The starting design is an antibody Fv whose heavy chain (HC) and light chain (LC) sit across strands, helices and a loop of its target, a DUF3889 domain-containing protein from Bacillaceae.

Target: MKKLLLCLTLTFISFTNLAWFSPAHAVESREPAYAKWGKLAMQKTKEKYPKAAIYDYLHVKREQQGNMSKETFKLWLNENNQKFTVIVSIEFNTSSEAVSKISFKEE

Starting design: VH: EVQLVESGAEVKKPGSSVKVSCKASGGTFSNLDVSWVRQAPGQGLEWMGRINRMLGTTRYAQKFQGRVTITADESTSTAYMELSSLRSEDTAVYYCARGPQRTSIGYMGYWGQGTTVTVSS VL: QSALTQPASVSGSLGQSVTISCTGTSSDIGYYGRVSWYQQHPGKAPNLMIYDTNRASGVSNRFSGSKSGNTASLTISGLQAEDEADYYCSSLTSNNLSVFGGGTKLTVL

A model of the two together, with the target as the first chain:
């Protein structure tokens, strides 16, 4: 069972569906390696900013420390002609890809 | 291997529009940004804009804002660039470019062969 | 007018090293540090040589890229005749747009 928690209180998001849990060795995927996490970042950003339109994004970096990985994205938002940016970080277990934290920082 | 094949050369009159196509083959097209870059004769490279394939949104260089439209058709793995209100200074080679597989924005790892657009009266 | 400044030309003898600089404002080149370098032979499309600190696939280890502050540099060691080409830097700006340098013509003497 995939379960995603909202950013405001999220200390853990888990993809608990073991059937998709297999990495399927994304090496065979035709998408960039960060695409899965980018889609999640966009989804969570739309949930947090439901009145804003996302009009651009940048994959900033992927970091790994021990058995944890962190994907960082920058998203450009427009809400009522007011443009701003948000840094979205997704922390997850490198092997299982279980999400442990999603955080937002407005710039 | 991924290849980008652009449409053929065009001769246009001032005031008209041109639409250049860029078809990807031999690899994935989805979720990778496509940029358009032009080069006037004897001049340097000039970035025009890109389409974000994940979002379906575009960004344009200020110089081209209002005259350029970049689109993509996922079903044919083709990106398009349309430049309107053509002038003689729009005479250039127009390239499409795509990022390397593991990166997307800001890097142009695969390039089309270039489309020559000549604008003359 | 290019957002990034490169020397118009550089030259070096076979076997020597040359360095091509690329300088811009902090917003144009210094913000993300995402600089790439392209080689273009006459009549051909550009080829990616360096992205960030990485060599593109198939690029000789004679090519290396570096960055300090708002200046990026491409260094070509062991110059060979086929290195004679135009070289362009490109950067991702703070507003997520791309810009190019004006280009540098490398002549191998």
């Amino acid at each position: 069972m995939k379960k995603l928690l909202l950013c405001l209180t999220l200390t853990f998001i888990s993809f608990t569906n073991l059937a998709w849990f297999s990495p399927a060795h994304a090496v065979e995927s035709r998408e960039p390696a960060y695409a899965k996490w980018g889609k999640l970042a966009m989804q969570k950003t739309k949930e947090k900013y439901p009145k804003a339109a996302i009009y651009d994004y940048l994959h900033v970096k992927r970091e790994q420390q021990g058995n944890m990985s962190k994907e960082t994205f920058k998203l450009w938002l427009n809400e009522n002609n007011q443009k701003f940016t948000v840094i979205v970080s997704i922390e997850f277990n490198t092997s299982s890809e279980a999400v442990s934290k999603i955080s937002f920082k407005e710039e | 291997e991924v290849q980008l094949v652009e449409s053929g050369a065009e001769v246009k009159k001032p005031g008209s529009s041109v639409k250049v196509s860029c078809k990807a083959s031999g690899g994935t097209f989805s979720n990778l940004d496509v940029s358009w870059v032009r080069q006037a004769p004897g001049q340097g490279l000039e970035w025009m804009g890109r389409i974000n394939r994940m979002l379906g949104t575009t960004r344009y260089a200020q110089k081209f804002q209002g005259r350029v439209t970049i689109t993509a058709d996922e079903s044919t793995s083709t990106a398009y660039m349309e430049l309107s209100s053509l002038r003689s200074e729009d005479t250039a080679v127009y390239y499409c470019a795509r990022g390397p597989q593991r990166t997307s924005i800001g890097y142009m790892g695969y390039w089309g062969q270039g489309t020559t657009v000549t604008v003359s009266s | 007018q290019s957002a990034l400044t490169q020397p118009a030309s550089v030259s070096g003898s076979l076997g020597q090293s040359v360095t091509i600089s690329c300088t811009g404002t902090s917003s144009d080149i210094g913000y993300y540090g995402r600089v790439s370098w392209y080689q273009q032979h006459p009549g051909k499309a550009p080829n990616l040589m360096i992205y960030d600190t990485n060599r593109a696939s198939g690029v000789s280890n004679r090519f290396s890229g570096s960055k300090s502050g708002n200046t990026a540099s491409l260094t070509i060691s062991g110059l060979q005749a086929e290195d004679e080409a135009d070289y362009y830097c490109s950067s991702l700006t703070s507003n997520n747009l791309s810009v190019f340098g004006g280009g540098t013509k490398l002549t191998v003497l």

The structures are modelled, so every effect on binding is a prediction, not a measurement. Numbering is sequential along each chain.

The second HC binding loop covers the target strand from Ile54 to Tyr57, where HC Arg50 and Arg59 form salt bridges with Asp56. The first HC loop meets target Arg30 to Pro32, while the LC sits around target Leu58 and Trp76.

## Round 1: HC Leu32

What is the verdict on tyrosine in place of HC Leu32? Strongly unfavourable: predicted binding drops sharply. Leucine rests against target Pro32, but the variant cannot be placed reliably, so contacts offer no explanation.

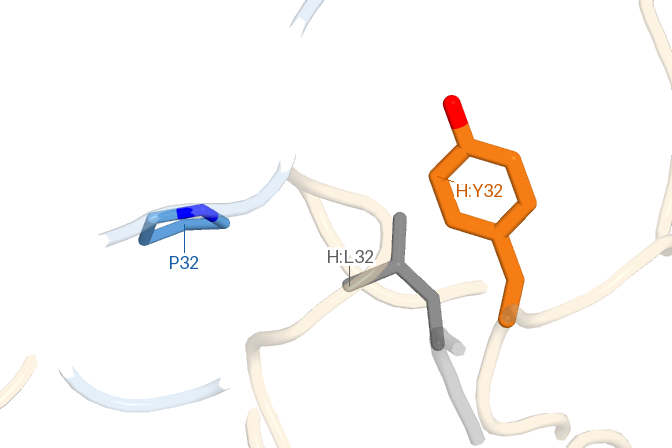
Tyrosine (orange) in place of HC Leu32 (gray), with target Pro32 (blue). Here and below, any dashes link polar atoms that lie close in one sampled model; some don't hold up in repeat predictions, and the text doesn't count them.

## Round 2: LC Asn96

Does valine in place of LC Asn96 improve predicted binding? No, it is far worse. Asparagine hydrogen-bonds to target Asp56 and the Tyr57 backbone and leans on Trp76. Valine's side chain cannot make those bonds, which may be why no convincing pose emerges.

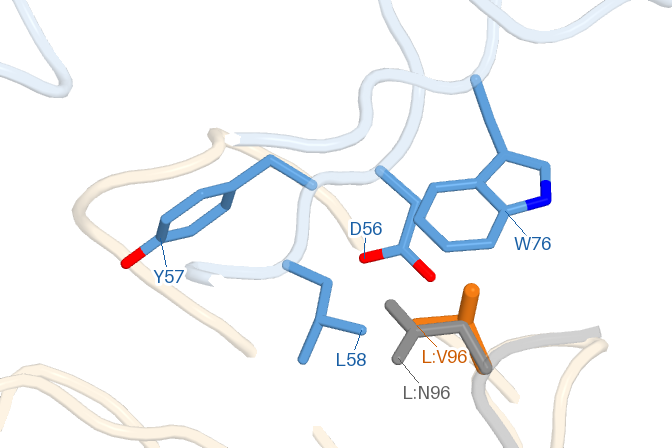
Valine in place of LC Asn96, overlaid on the earlier pose, with target Asp56, Tyr57 and Trp76.

## Round 3: LC Asn95

Can aspartate in place of LC Asn95 be considered beneficial? Yes, predicted binding improves, making this the running best. A glancing contact with target Trp76 becomes a hydrogen bond, plausibly because the carboxylate is a good acceptor for the indole NH. HC Met54 also gains contact with target Lys39.

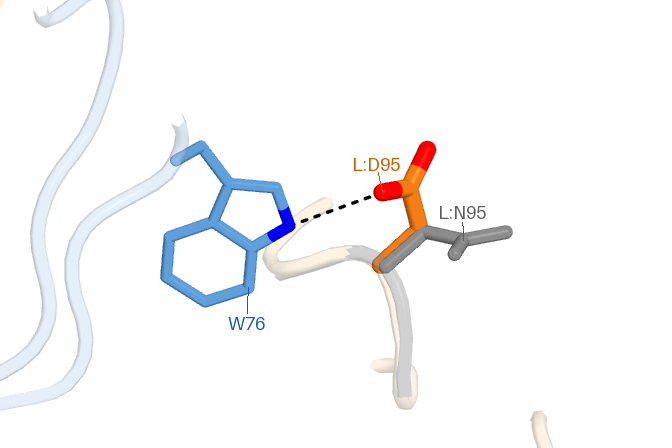
Aspartate in place of LC Asn95, with target Trp76.

## Round 4: HC Arg59 and Arg102

Would phenylalanine in place of HC Arg59, with glutamine in place of HC Arg102, be a step backward? Yes, predicted binding worsens. Phenylalanine still meets target Tyr55 and Asp56 but forfeits the salt bridge. Glutamine's backbone bonds to target His59, yet the pose shifts and LC Tyr32 loses target Leu58 and Lys74. Neither mutation can be blamed alone.

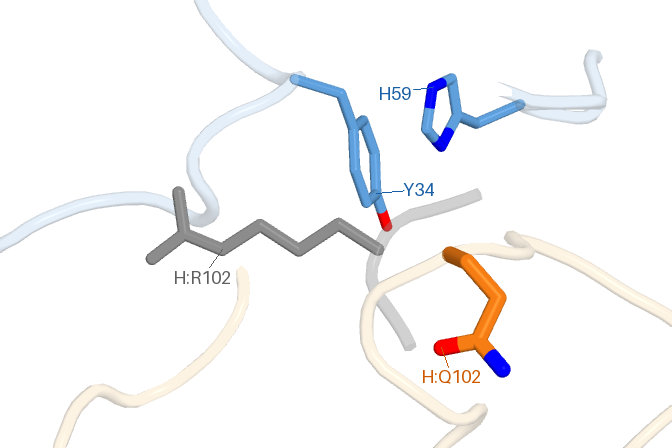
Glutamine in place of HC Arg102, with target Tyr34 and His59 and the old binder overlaid on the new pose.

## Round 5: HC Arg59 and Arg102

How does asparagine in place of HC Arg59 fare alongside lysine in place of HC Arg102? Unfavourably: computed binding goes down. The binder sits differently, with asparagine making no lasting contact and lysine only grazing target Leu58. Both this pair and the previous one remove a salt bridge to target Asp56, suggesting that it matters.

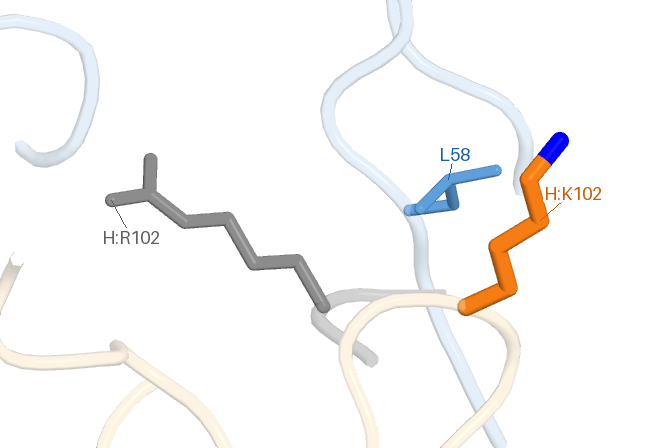
Lysine in place of HC Arg102, with target Leu58 and the old binder overlaid on the new pose.

## Round 6: HC Arg102 and Ile105

Do glycine in place of HC Arg102 and asparagine in place of HC Ile105 help? Yes, predicted binding rises, and both join the running best. Arginine only skimmed the target, as glycine does. Isoleucine lay against target Tyr57 and Leu58, and asparagine keeps Leu58. Shedding a bulky, underused charge may help, but the contacts do not explain the gain.

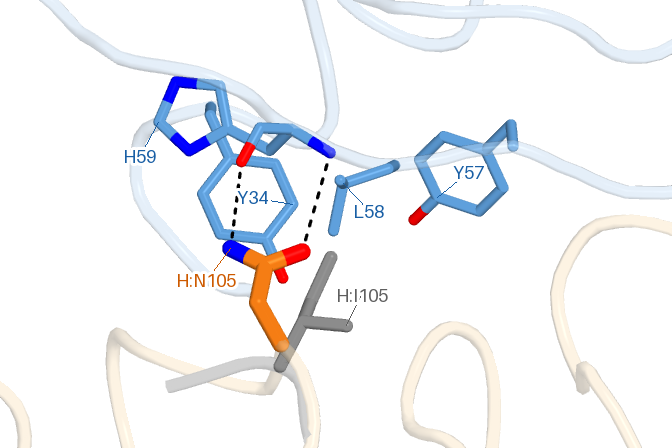
Asparagine in place of HC Ile105, with target Tyr34, Tyr57, Leu58 and His59.

## Round 7: LC Asn96

Is aspartate in place of LC Asn96 beneficial? No, it is predicted to be highly detrimental, and no reliable pose results. Aspartate has asparagine's shape but lacks its hydrogen-bond donor, and its charge would probably repel target Asp56.

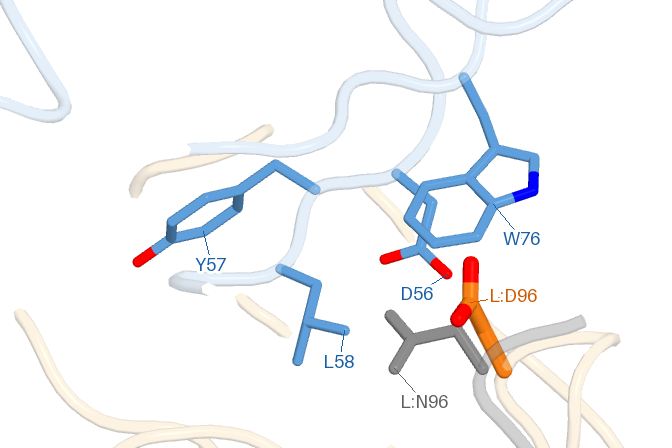
Aspartate in place of LC Asn96, overlaid on the earlier pose, with target Asp56, Tyr57 and Trp76.

## Round 8: HC Thr57

Would isoleucine in place of HC Thr57 set the binder back? Yes, modelled binding weakens. Isoleucine still touches target Tyr55 but, lacking a hydroxyl, loses the hydrogen bond to its backbone. The bond from LC Asp95 to target Trp76 also disappears.

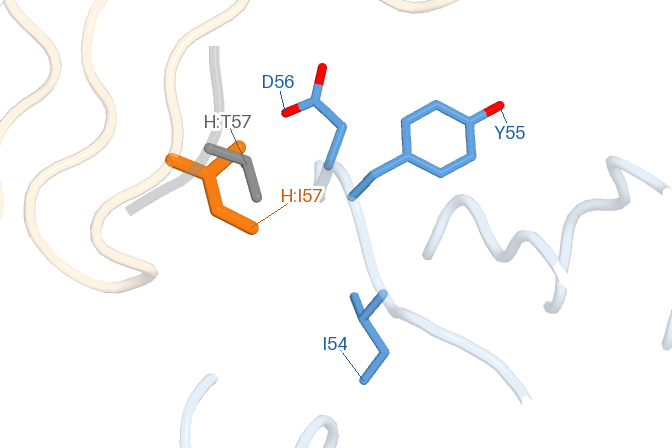
Isoleucine in place of HC Thr57, with target Ile54, Tyr55 and Asp56.

## Round 9: HC Thr57

What is the verdict on phenylalanine in place of HC Thr57? Unfavourable: predicted binding falls. The ring spreads over target Met42 and Ile54 to Tyr57, but the pose moves and HC Asn52, Met54 and Leu55 each lose packing. As with isoleucine, the bond to the target Tyr55 backbone is gone, a likely shared cost.

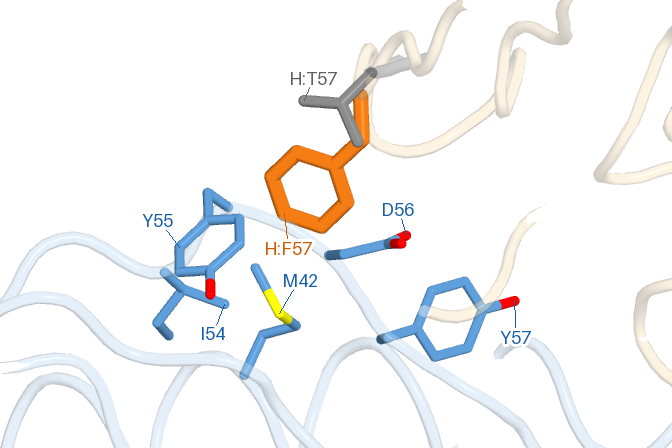
Phenylalanine in place of HC Thr57, with target Met42 and Ile54 to Tyr57.

## Round 10: LC Arg34

Does lysine in place of LC Arg34 improve predicted binding? No, it stays about the same, and arginine remains. Lysine preserves the hydrogen bonds to the backbone of target His59 and Val60, so either long, positive donor seems to serve. Its added packing against target Leu58 and Val60 brings no clear benefit.

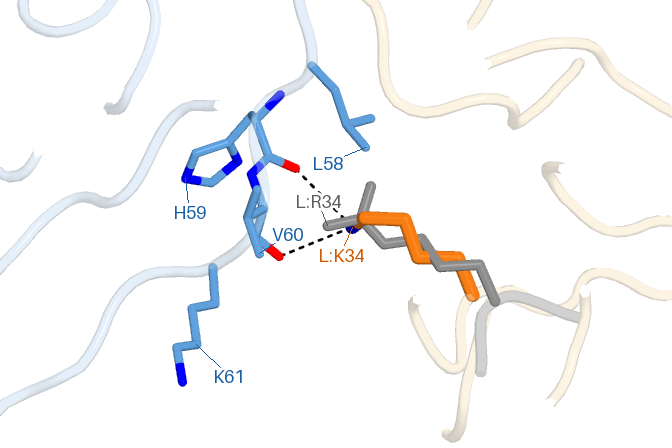
Lysine in place of LC Arg34, with target Leu58 to Lys61.

## Round 11: HC Leu32

Can tyrosine in place of HC Leu32 benefit the current running best? Yes, predicted binding improves greatly, and the mutation is carried forward. Leucine by now only brushes target Pro32, whereas the larger ring lies against both Glu31 and Pro32. HC Asn31 also reaches target Pro32, HC Asp33 hydrogen-bonds to target Tyr57, and HC Gln101 to the target Glu31 backbone.

The same mutation fared far worse in round 1. Its value evidently depends on one or more of LC Asp95, HC Gly102 and HC Asn105, all acquired since.

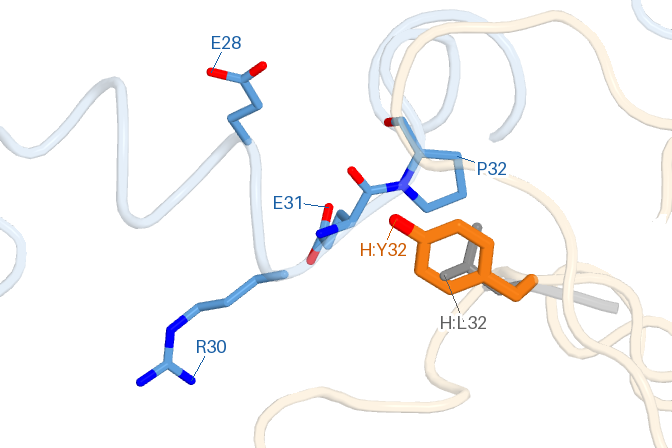
Tyrosine in place of HC Leu32, with target Glu28, Arg30, Glu31 and Pro32.

## Round 12: LC Tyr32 and Asp95

Would phenylalanine in place of LC Tyr32, with leucine in place of LC Asp95, be a step backward? No, predicted binding more or less stands still, and neither is kept. The old hydrogen bonds to target Lys74 and Trp76 vanish. Phenylalanine packs against both residues and LC Tyr31 takes over bonding to Lys74, which may compensate.

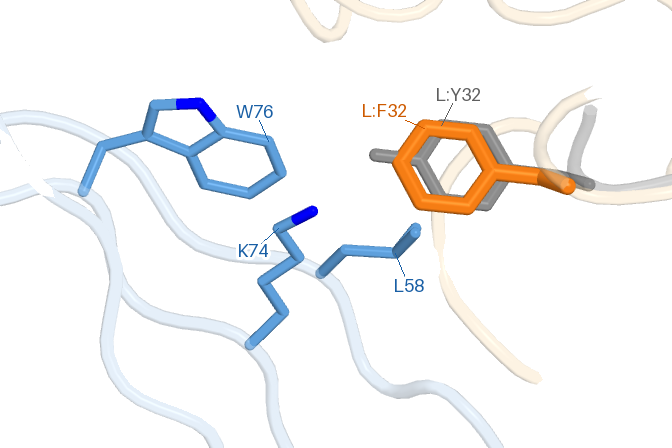
Phenylalanine in place of LC Tyr32, with target Leu58, Lys74 and Trp76.

## Round 13: HC Val34 and Asn105

How do alanine in place of HC Val34 and glutamine in place of HC Asn105 fare? Unfavourably: computed binding declines. In the running best, asparagine bonds to the backbone of target Tyr57 and His59. Glutamine keeps those bonds but loses packing against target Tyr34, and the neighbouring contacts gained in round 11 lapse. HC position 34 has no stable target contact, so any effect there is probably indirect.

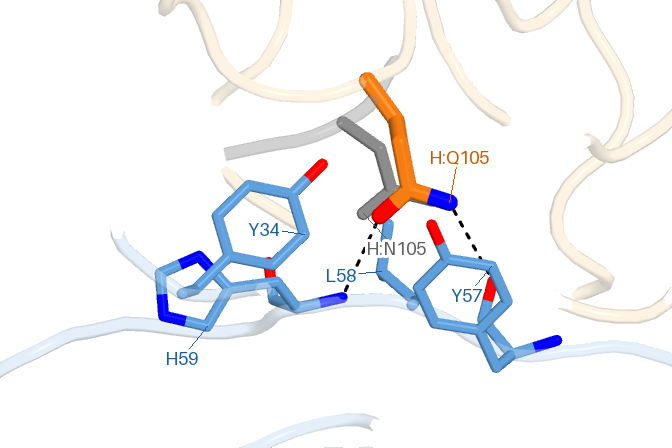
Glutamine in place of HC Asn105, with target Tyr34, Tyr57, Leu58 and His59.

## Round 14: HC Gly102 and LC Asn96

Do tyrosine in place of HC Gly102 and tryptophan in place of LC Asn96 help? No, predicted binding is far worse. Tyrosine reaches target Gly38 and Lys39, but tryptophan rests on target Asp56 and Trp76 without asparagine's hydrogen bonds. The pose shifts, perhaps to fit the added bulk, and HC Tyr32 leaves target Glu31 and Pro32.

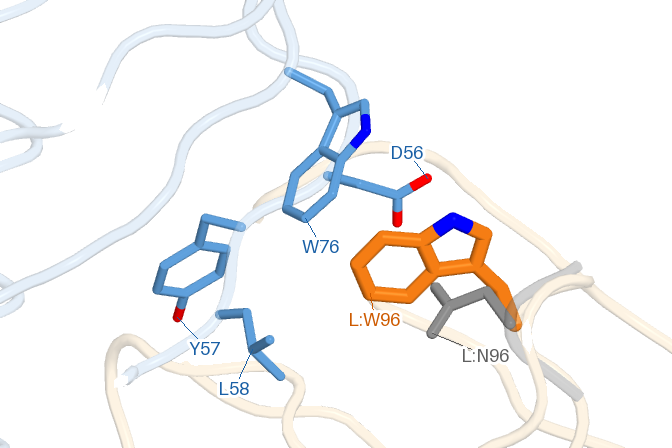
Tryptophan in place of LC Asn96, with target Asp56 and Trp76 and the old binder overlaid on the new pose.

## Round 15: HC Leu55

Can phenylalanine in place of HC Leu55 be called beneficial? No, it is very detrimental to modelled binding. Leucine nestles among target Met42, Ile54, Asp56 and Tyr57. The ring trades Met42 and Tyr57 for Tyr55, and HC Met54 loses target Ala35, Lys39 and Tyr57, suggesting a patch too snug for it.

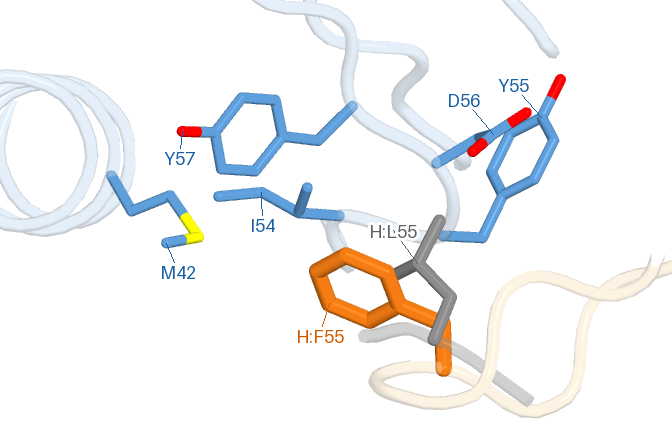
Phenylalanine in place of HC Leu55, with target Met42 and Ile54 to Tyr57 and the old binder overlaid on the new pose.

## Round 16: LC Asn96

Would leucine in place of LC Asn96 be a step backward? Yes, predicted binding worsens greatly. Leucine touches target Asp56 and Trp76, but the hydrogen bonds are lost and the binder shifts. Similar size is apparently no substitute for the amide.

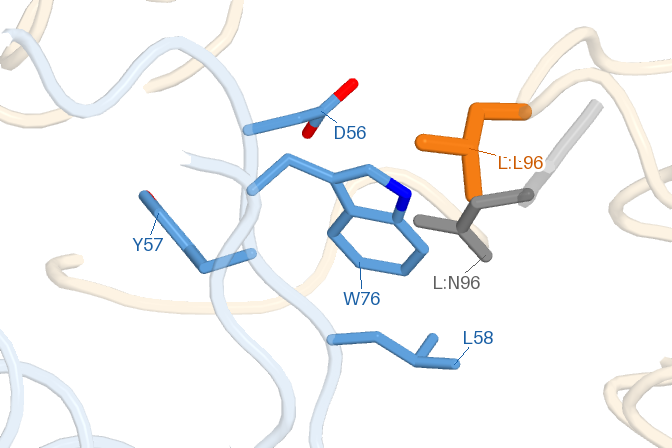
Leucine in place of LC Asn96, with target Asp56, Tyr57 and Trp76.

## Round 17: HC Ser104 and Asn105

What is the verdict on glycine in place of HC Ser104 with glutamine in place of HC Asn105? Unfavourable: predicted binding goes down. Glycine gives up serine's hydrogen bonds to target His59, while glutamine retains asparagine's contacts. HC Asp33 and Gln101 lose bonds as in round 13, hinting that the longer amide disturbs its surroundings, though it is never tested alone.

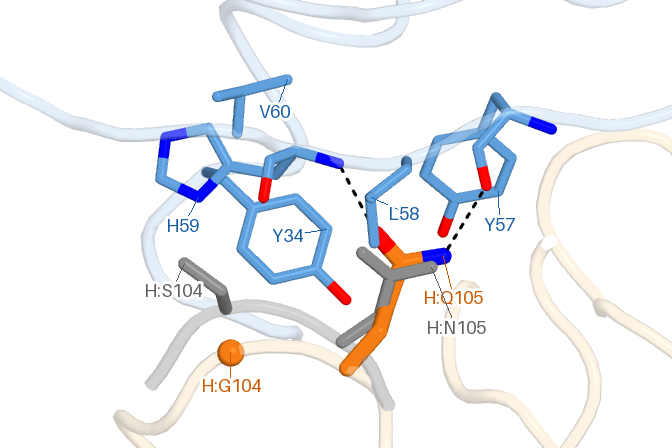
Glycine in place of HC Ser104 and glutamine in place of HC Asn105, with target Tyr34 and Tyr57 to Val60.

## Round 18: HC Tyr32 and Arg59

Do arginine in place of HC Tyr32 and glutamate in place of HC Arg59 improve predicted binding? No, it is far worse, with no dependable pose. The pair removes the ring covering target Glu31 and Pro32 and reverses a charge facing target Asp56. Either could be responsible.

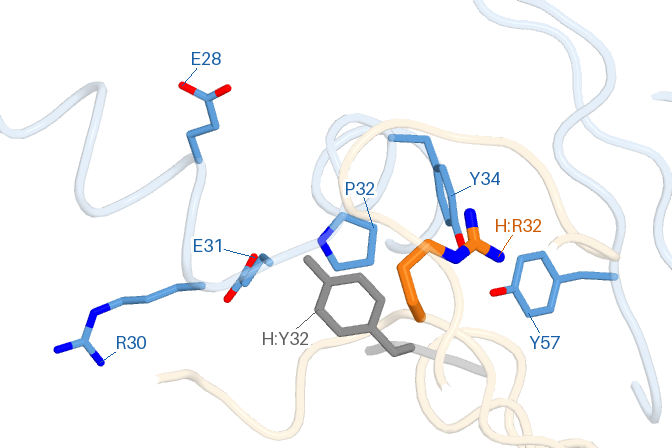
Arginine in place of HC Tyr32, overlaid on the earlier pose, with target Arg30, Glu31 and Pro32.

## The overall best and what the target wants

The round 11 design ranks highest, with predicted binding far better than the start and a confidently modelled interface. It carries HC Tyr32, Gly102 and Asn105, plus LC Asp95.

Final design: VH: EVQLVESGAEVKKPGSSVKVSCKASGGTFSNYDVSWVRQAPGQGLEWMGRINRMLGTTRYAQKFQGRVTITADESTSTAYMELSSLRSEDTAVYYCARGPQGTSNGYMGYWGQGTTVTVSS VL: QSALTQPASVSGSLGQSVTISCTGTSSDIGYYGRVSWYQQHPGKAPNLMIYDTNRASGVSNRFSGSKSGNTASLTISGLQAEDEADYYCSSLTSDNLSVFGGGTKLTVL

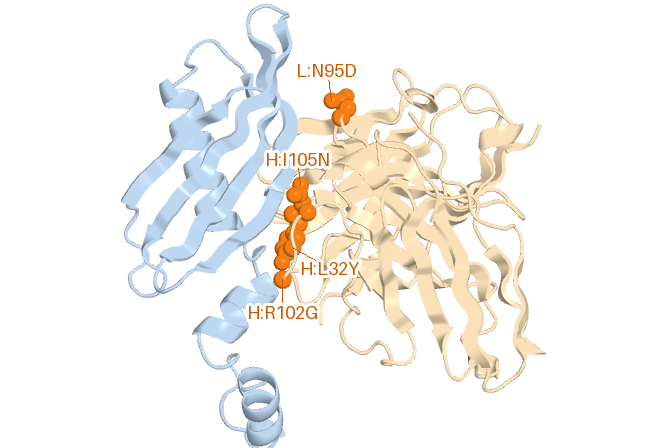
The final complex, with the target pale blue, the binder pale orange and side chains that differ from the start as orange spheres.

The predictions favor polar side chains that hydrogen-bond to the target backbone from Tyr55 to His59: HC Thr57, Ser104 and Asn105, arginine or lysine at LC position 34, and especially LC Asn96. They also favor positive charge at HC positions 50 and 59, facing target Asp56, and aspartate over asparagine at LC position 95, beside target Trp76.

For packing, they favor flexible, nonpolar HC Met54 and Leu55 near target Met42, and an aromatic ring at LC position 32 over target Leu58. HC Tyr32 suits target Glu31 and Pro32, provided the other retained mutations accompany it. They argue against acidic residues facing target Asp56, phenylalanine at HC position 55 or 57, and trading hydrogen bonds to the target backbone for hydrophobic bulk.